The starting design was a 126-residue nanobody directed against a bacterial HTH ArsR-type domain-containing protein.

Target: MIHKALSNKTRSDIMTWLKHPEDHFDEKPYLDQGLSFRTGICVGDIQAKSGLAQSVISSYLLTMQKAGLLESERIGKWTYYRRNEKQIKAFADYVQHQL

Starting design: QVQLQESGGGLVMTGGSLRLSCAVSGRTDDIFAMAWFRQAPGKEREFVSGMIWDSGSTYSADSVKDRFTISRDKTKNTVYLQMNSLKPEDTAVYYCAALKFYVDSSGRPTLKVAYWGQGTQVTVSS

Folding the sequences together gives this model.
């Protein structure tokens, strides 16, 4: 339905943004705090880029983390999300063992 | 839960093409990847092609990677397998599968097929 299509598109966009965050976000505020894009992108920046309500984006991010697509790190009061590269690699390894 | 319905199978001549579809319904929130498997008569089921649900990254078995392409329509919640340059060796029942991570008793994540479709027959004739 329409809700699944919006969820699918938004979740796909998040994966795209987090694959090459330098193309979508400003790293200077992260560097100013001793962080980098390796930490991930904070929920607020992801929400701002999506244009959707923060509760909606937070729900998508949590769901994607539980599915194994994202991992998160809390630093102070802020939560940062990044692609779960280990689990993404695990899928490639899975298909090699099935072959 | 999740239901998978394959379609698009049939009889085709060597060198021909078919496109399989897998309609995905239910709760897909926790699906990590979608894949196609196949099982020829008297053989074990084998992996054909797979796609990570949200990123669209794809992987295919070496025997088909130049001929078969997995893709997805996000608006229809449908996964496709485009099969070109078909050979008699491709004759099999093709299954759509949804993969999830499970945590074993030691806390380690393990990737497993959580849901299977019913299958669709592909027959490639000489």
């Amino acid at each position: 339905m329409i809700h699944k299509a919006l969820s699918n598109k938004t979740r796909s966009d998040i994966m795209t943004w987090l694959k090459h965050p330098e193309d979508h976000f400003d790293e200077k505020p992260y560097l100013d705090q001793g962080l980098s894009f390796r930490t991930g992108i904070c929920v607020g920046d992801i929400q701002a880029k999506s244009g959707l309500a923060q509760s909606v984006i937070s729900s998508y991010l949590l769901t994607m983390q539980k599915a194994g697509l994202l991992e998160s790190e809390r630093i102070g009061k802020w939560t940062y999300y990044r692609r779960n590269e280990k689990q993404i690699k695990a899928f490639a390894d899975y298909v090699q063992h099935q072959l | 839960q999740v239901q998978l319905q394959e379609s698009g199978g049939g009889l085709v001549m060597t060198g021909g093409s078919l496109r399989l579809s897998c309609a995905v319904s239910g709760r897909t929130d926790d699906i990590f990847a979608m894949a196609w498997f196949r099982q020829a008569p008297g053989k074990e089921r084998e992996f054909v092609s797979g796609m990570i649900w949200d990123s669209g990254s794809t992987y295919s078995a070496d025997s088909v990677k130049d001929r078969f392409t997995i893709s997805r329509d996000k608006t229809k919640n449908t996964v496709y397998l485009q099969m070109n340059s078909l050979k008699p060796e491709d004759t099999a029942v093709y299954y759509c599968a949804a993969l999830k991570f499970y945590v074993d008793s030691s806390g380690r994540p393990t990737l497993k097929v959580a849901y299977w479709g019913q299958g669709t027959q592909v027959t490639v004739s000489s």

All structures and changes in binding described here came from calculation, not experiment. Residues are numbered sequentially along each chain rather than by an antibody scheme.

Binder F32, A33, I52, Y59, L99 and L111 surrounded the target's helical F91, while framework F47 lay against target V95 and L99. Nearby, binder D54 formed a salt bridge with target R11. Each design was built on, and compared with, the best so far, termed the template.

## Design 1: I31Q/F32I

I31Q/F32I was predicted to be strongly deleterious. In CDR1, I31 had only grazed the target, whereas F32 had packed against target G68, L69, Q87, I88 and F91. No reliable pose emerged. Losing the broad aromatic ring was a plausible cause, although neither substitution was tested alone.

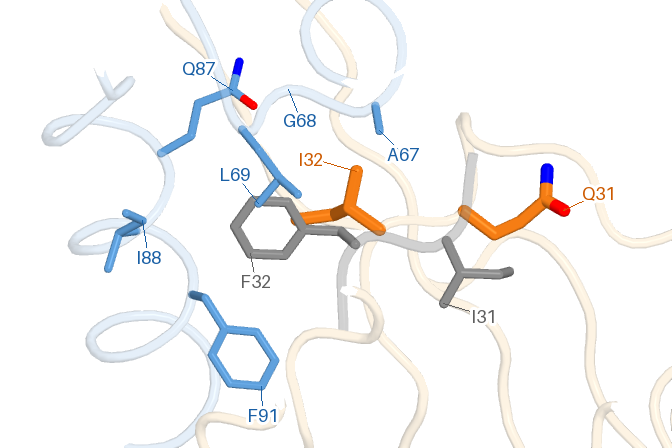
I31Q/F32I near target L69, I88 and F91, with old side chains gray, new ones orange and target residues blue. Each close-up shows one of several predicted models, with close polar atoms joined by dashes; the text follows the consensus of the predictions, so the two can differ.

## Design 2: A33N/Y59D

With A33N/Y59D, computed binding fell sharply and the complex could not be modelled with confidence. A33 in CDR1 and Y59 in CDR2 had both rested on target F91. An amide and a carboxylate probably suited this nonpolar surface poorly.

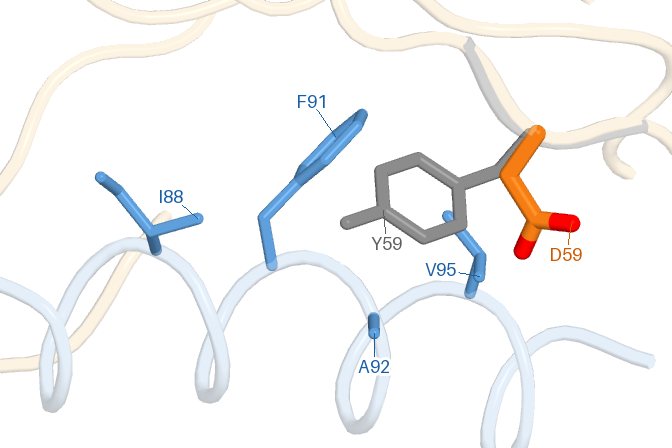
Y59D, superimposed on the template's pose, near target F91 and A92.

## Design 3: G26W/D54Q

G26W/D54Q ranked far worse, yielding no dependable pose. The backbone of G26 in CDR1 had hydrogen-bonded to target K4, and D54 in CDR2 had paired with target R11. Either the bulky tryptophan or the lost charge could have been responsible.

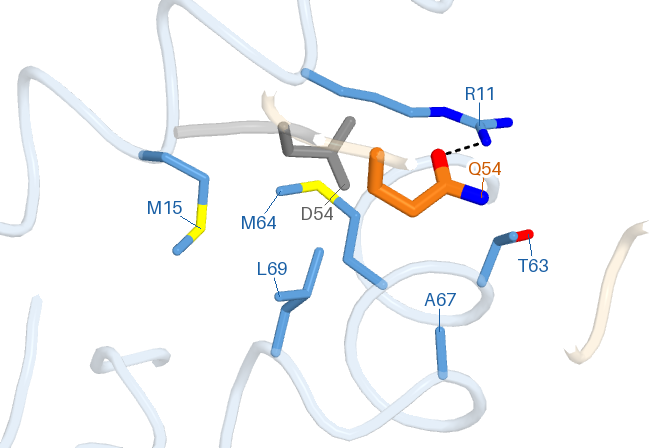
D54Q beside target R11, M64 and L69.

## Design 4: S55G/P109R

S55G/P109R was favored by the calculation and became the template. In CDR2, glycine largely gave up serine's contact with target M15; in CDR3, arginine packed against target Q87 as proline had. These contacts did not explain the gain.

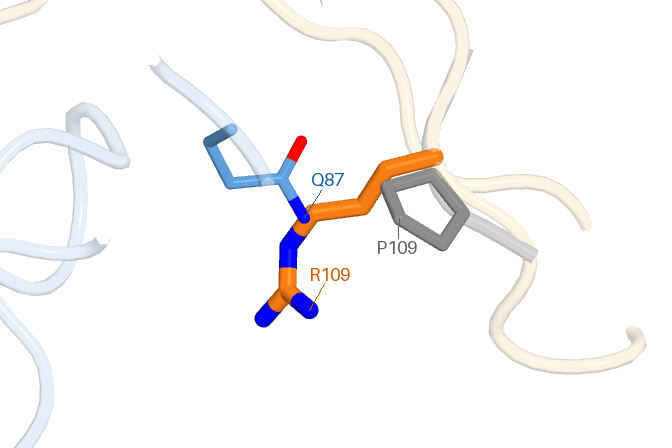
P109R beside target Q87.

## Design 5: G50D

G50D was strongly disfavored, and its placement on the target was uncertain. G50 in CDR2 had sat at the edge of target F91. Aspartate presumably introduced both bulk and charge into a confined, nonpolar space.

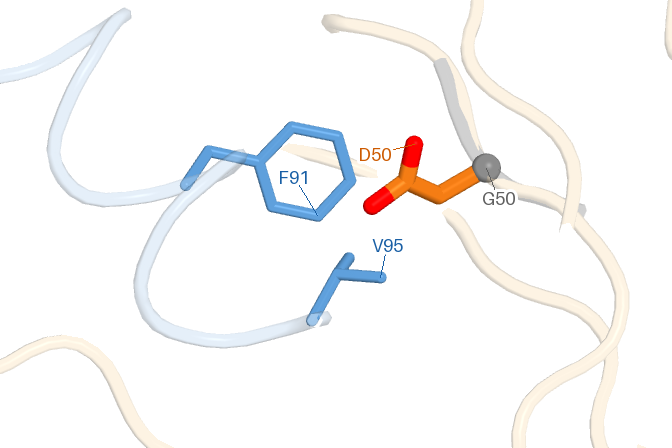
G50D, superimposed on the template's pose, near target F91 and V95.

## Design 6: Y59T

Y59T was predicted to be beneficial and was carried forward. Threonine preserved tyrosine's packing on target F91 and A92 and added a hydrogen bond to target Q96. Binder F47 and the S60 backbone also engaged that glutamine, although F47 left target L99 and R109 loosened from target Q87. The smaller side chain apparently let this edge of the nanobody settle against the helix.

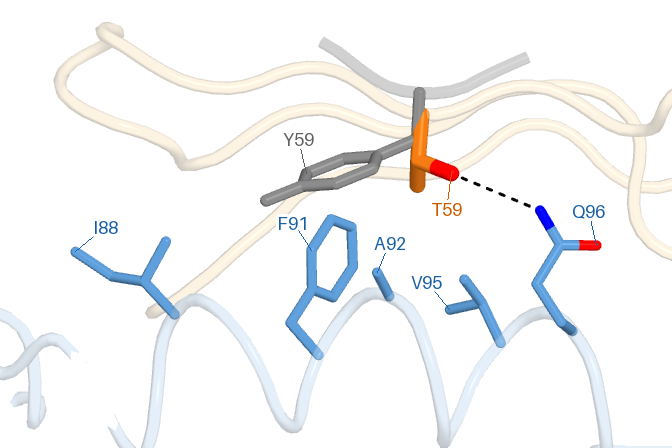
Y59T near target F91, A92 and Q96.

## Design 7: M51F

M51F made the modelled interaction much weaker. Both residues only brushed target F91, but binder T59 lost its packing there, F47 left target Q96, and the G56 backbone lost a hydrogen bond to target K19. The rigid ring may have displaced CDR2 from within.

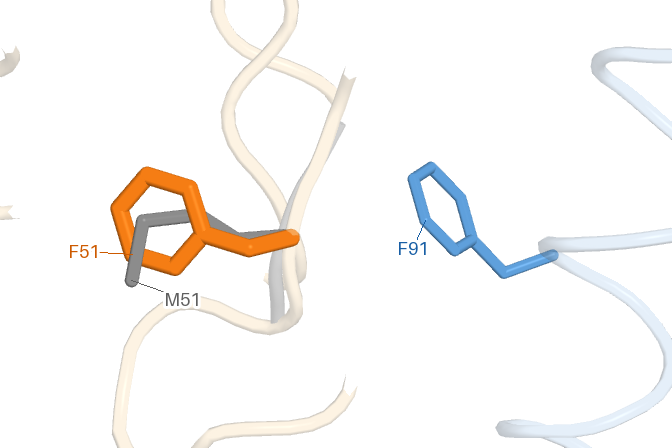
M51F near target F91.

## Design 8: G50I/D54P

G50I/D54P ranked far below the template and gave no credible pose. Isoleucine added bulk near target F91, while proline removed the salt bridge to target R11 and would have constrained CDR2. The result echoed G50D, though the two effects could not be separated.

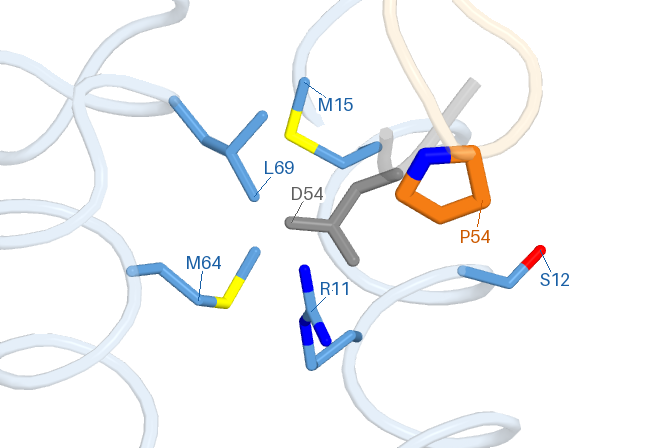
D54P near target R11, M15 and L69.

## Design 9: D54N

Computed binding went down with D54N. Asparagine still touched target R11 and L69 but lost the salt bridge and the packing on target M15 and M64. Binder D29 took over the pairing with R11. Aspartate's charge thus seemed useful for a side chain of this size.

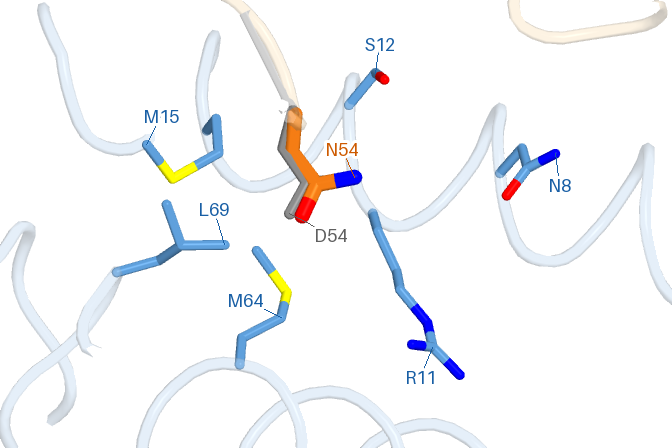
D54N near target R11, M15, M64 and L69.

## Design 10: T59Y/K112E

T59Y/K112E was disfavored. The restored tyrosine added packing on target V95, but the contacts of binder residues 47, 59 and 60 with target Q96 disappeared, mirroring design 6. In CDR3, K112 had scarcely reached target Y94 and glutamate made no persistent contact, so the reversion was the likelier cause.

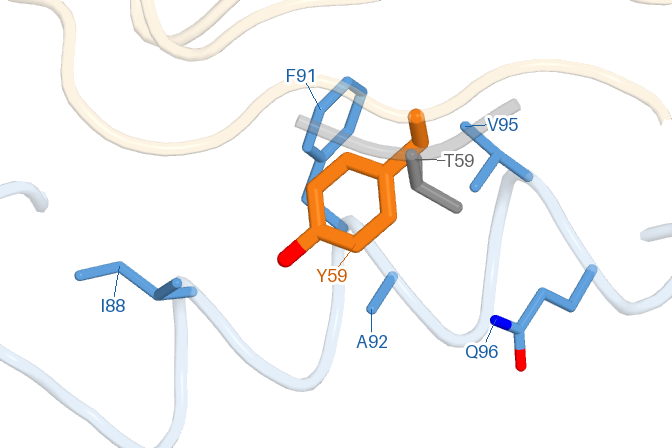
T59Y near target F91, V95 and Q96.

## Design 11: I52L/D54Y

I52L/D54Y strengthened the modelled interaction and became the template. Leucine kept isoleucine's packing on target I88 and F91 and also reached L69. Tyrosine replaced the salt bridge to target R11 with a hydrogen bond and packed on R11, M64 and L69, a mixed surface suited to a hydroxyl-bearing ring. Binder D29 now paired with R11, and the G56 backbone bonded to target R83. Credit could not be divided between the substitutions.

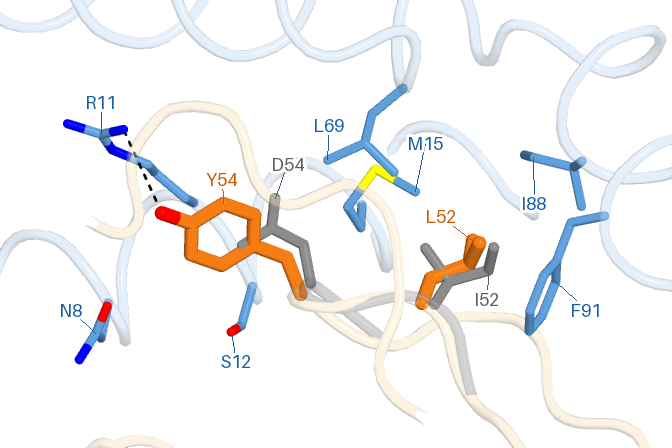
I52L/D54Y near target R11, L69, I88 and F91.

## Design 12: D30S

D30S was predicted to be neutral and was not retained. Aspartate and serine alike only skimmed target A67, suggesting that this CDR1 charge contributed little.

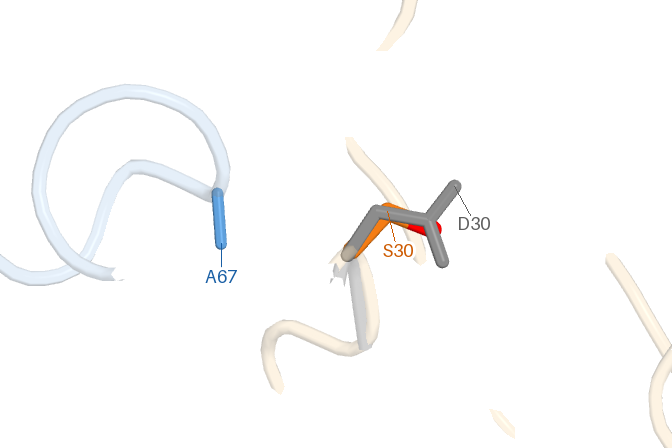
D30S beside target A67.

## Design 13: D30M/T59S

D30M/T59S ranked worse. Methionine gained packing on target K66 and A67, but serine lost threonine's hold on target F91, A92 and Q96, and binder D29 lost its salt bridge. Threonine's methyl group may have both supplied packing and positioned the hydroxyl.

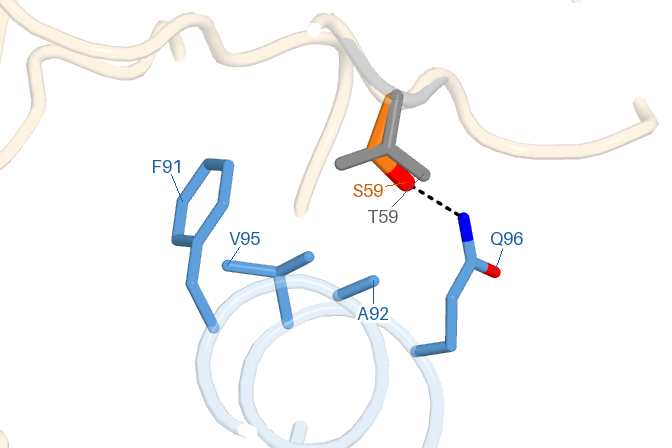
T59S near target F91, A92 and Q96.

## Design 14: Y54D/R109I

Y54D/R109I lowered computed binding steeply. Aspartate regained its salt bridge to target R11, but binder D29 lost its own, and F47 and T59 withdrew from target Q96 and A92, respectively. Arginine had lightly touched target Q65 to G68 and Q87; isoleucine grazed only Q87. The outcome was consistent with a preference for Y54, without isolating it.

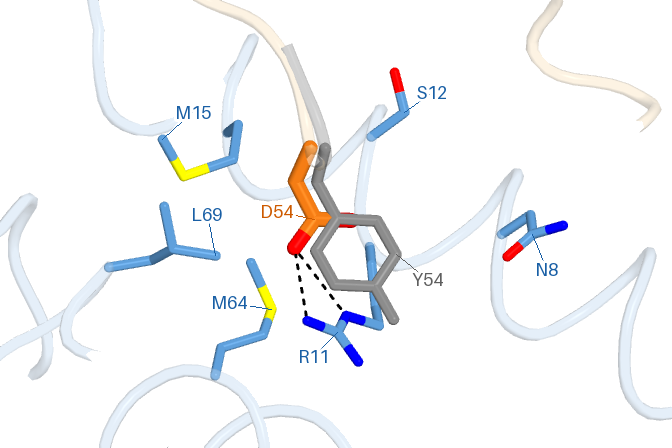
Y54D near target R11, M64 and L69.

## Design 15: L99V/R109S

The CDR3 pair L99V/R109S was favored and replaced the template. Valine kept leucine's contact with target F91 but not Y94, and serine only brushed target Q87. Binder F37, F101 and L111 gained packing on target V95, A67 and A90, respectively, while L52 left F91. Smaller side chains may have allowed their neighbors a closer approach.

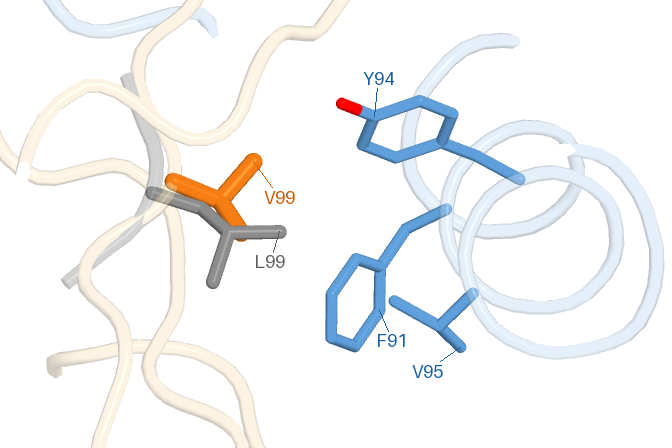
L99V near target F91, Y94 and V95.

## Design 16: D30Y/F101L

D30Y/F101L was predicted to be deleterious. Tyrosine reached target K66, but in CDR3 leucine retained only target Q87 of the A67, G68 and Q87 surface that phenylalanine had covered. The binder's G56 backbone also lost its bonds to target K19 and R83. Reduced coverage was a possible explanation, though D30Y may have contributed.

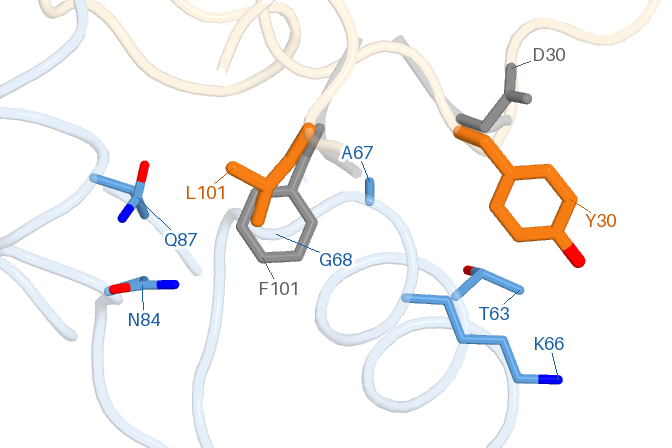
D30Y/F101L near target K66, A67, G68 and Q87.

## What the predictions favored

Design 15, carrying I52L/D54Y/S55G/Y59T/L99V/P109S, was the best overall. It ranked far above the start, with a confidently predicted interface.

Final design: QVQLQESGGGLVMTGGSLRLSCAVSGRTDDIFAMAWFRQAPGKEREFVSGMLWYGGSTTSADSVKDRFTISRDKTKNTVYLQMNSLKPEDTAVYYCAAVKFYVDSSGRSTLKVAYWGQGTQVTVSS

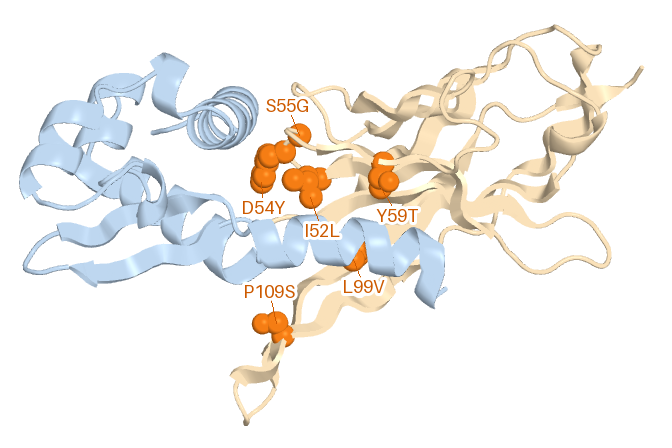
The final complex, with the target pale blue, the binder pale orange and substituted side chains as orange spheres.

The predictions favored nonpolar coverage of the target's helical face from Q87 to V95 and the adjoining G68–L69 loop. The binder supplied this through aromatic F32, F37, F47 and F101 and aliphatic A33, L52, V99 and L111. Polar contacts flanked this core: target R11 was best served by tyrosine at binder position 54 together with aspartate at 29, and target Q96 by threonine at 59, compact enough to combine packing with a hydrogen bond.

The calculation disfavored aspartate at binder position 50, phenylalanine at 51 and asparagine at 54. Paired substitutions also cautioned, less conclusively, against replacing the rings at 32 and 101 or putting polar or charged groups against target F91. Larger side chains at binder position 30 added peripheral contacts but appeared only in designs that ranked worse.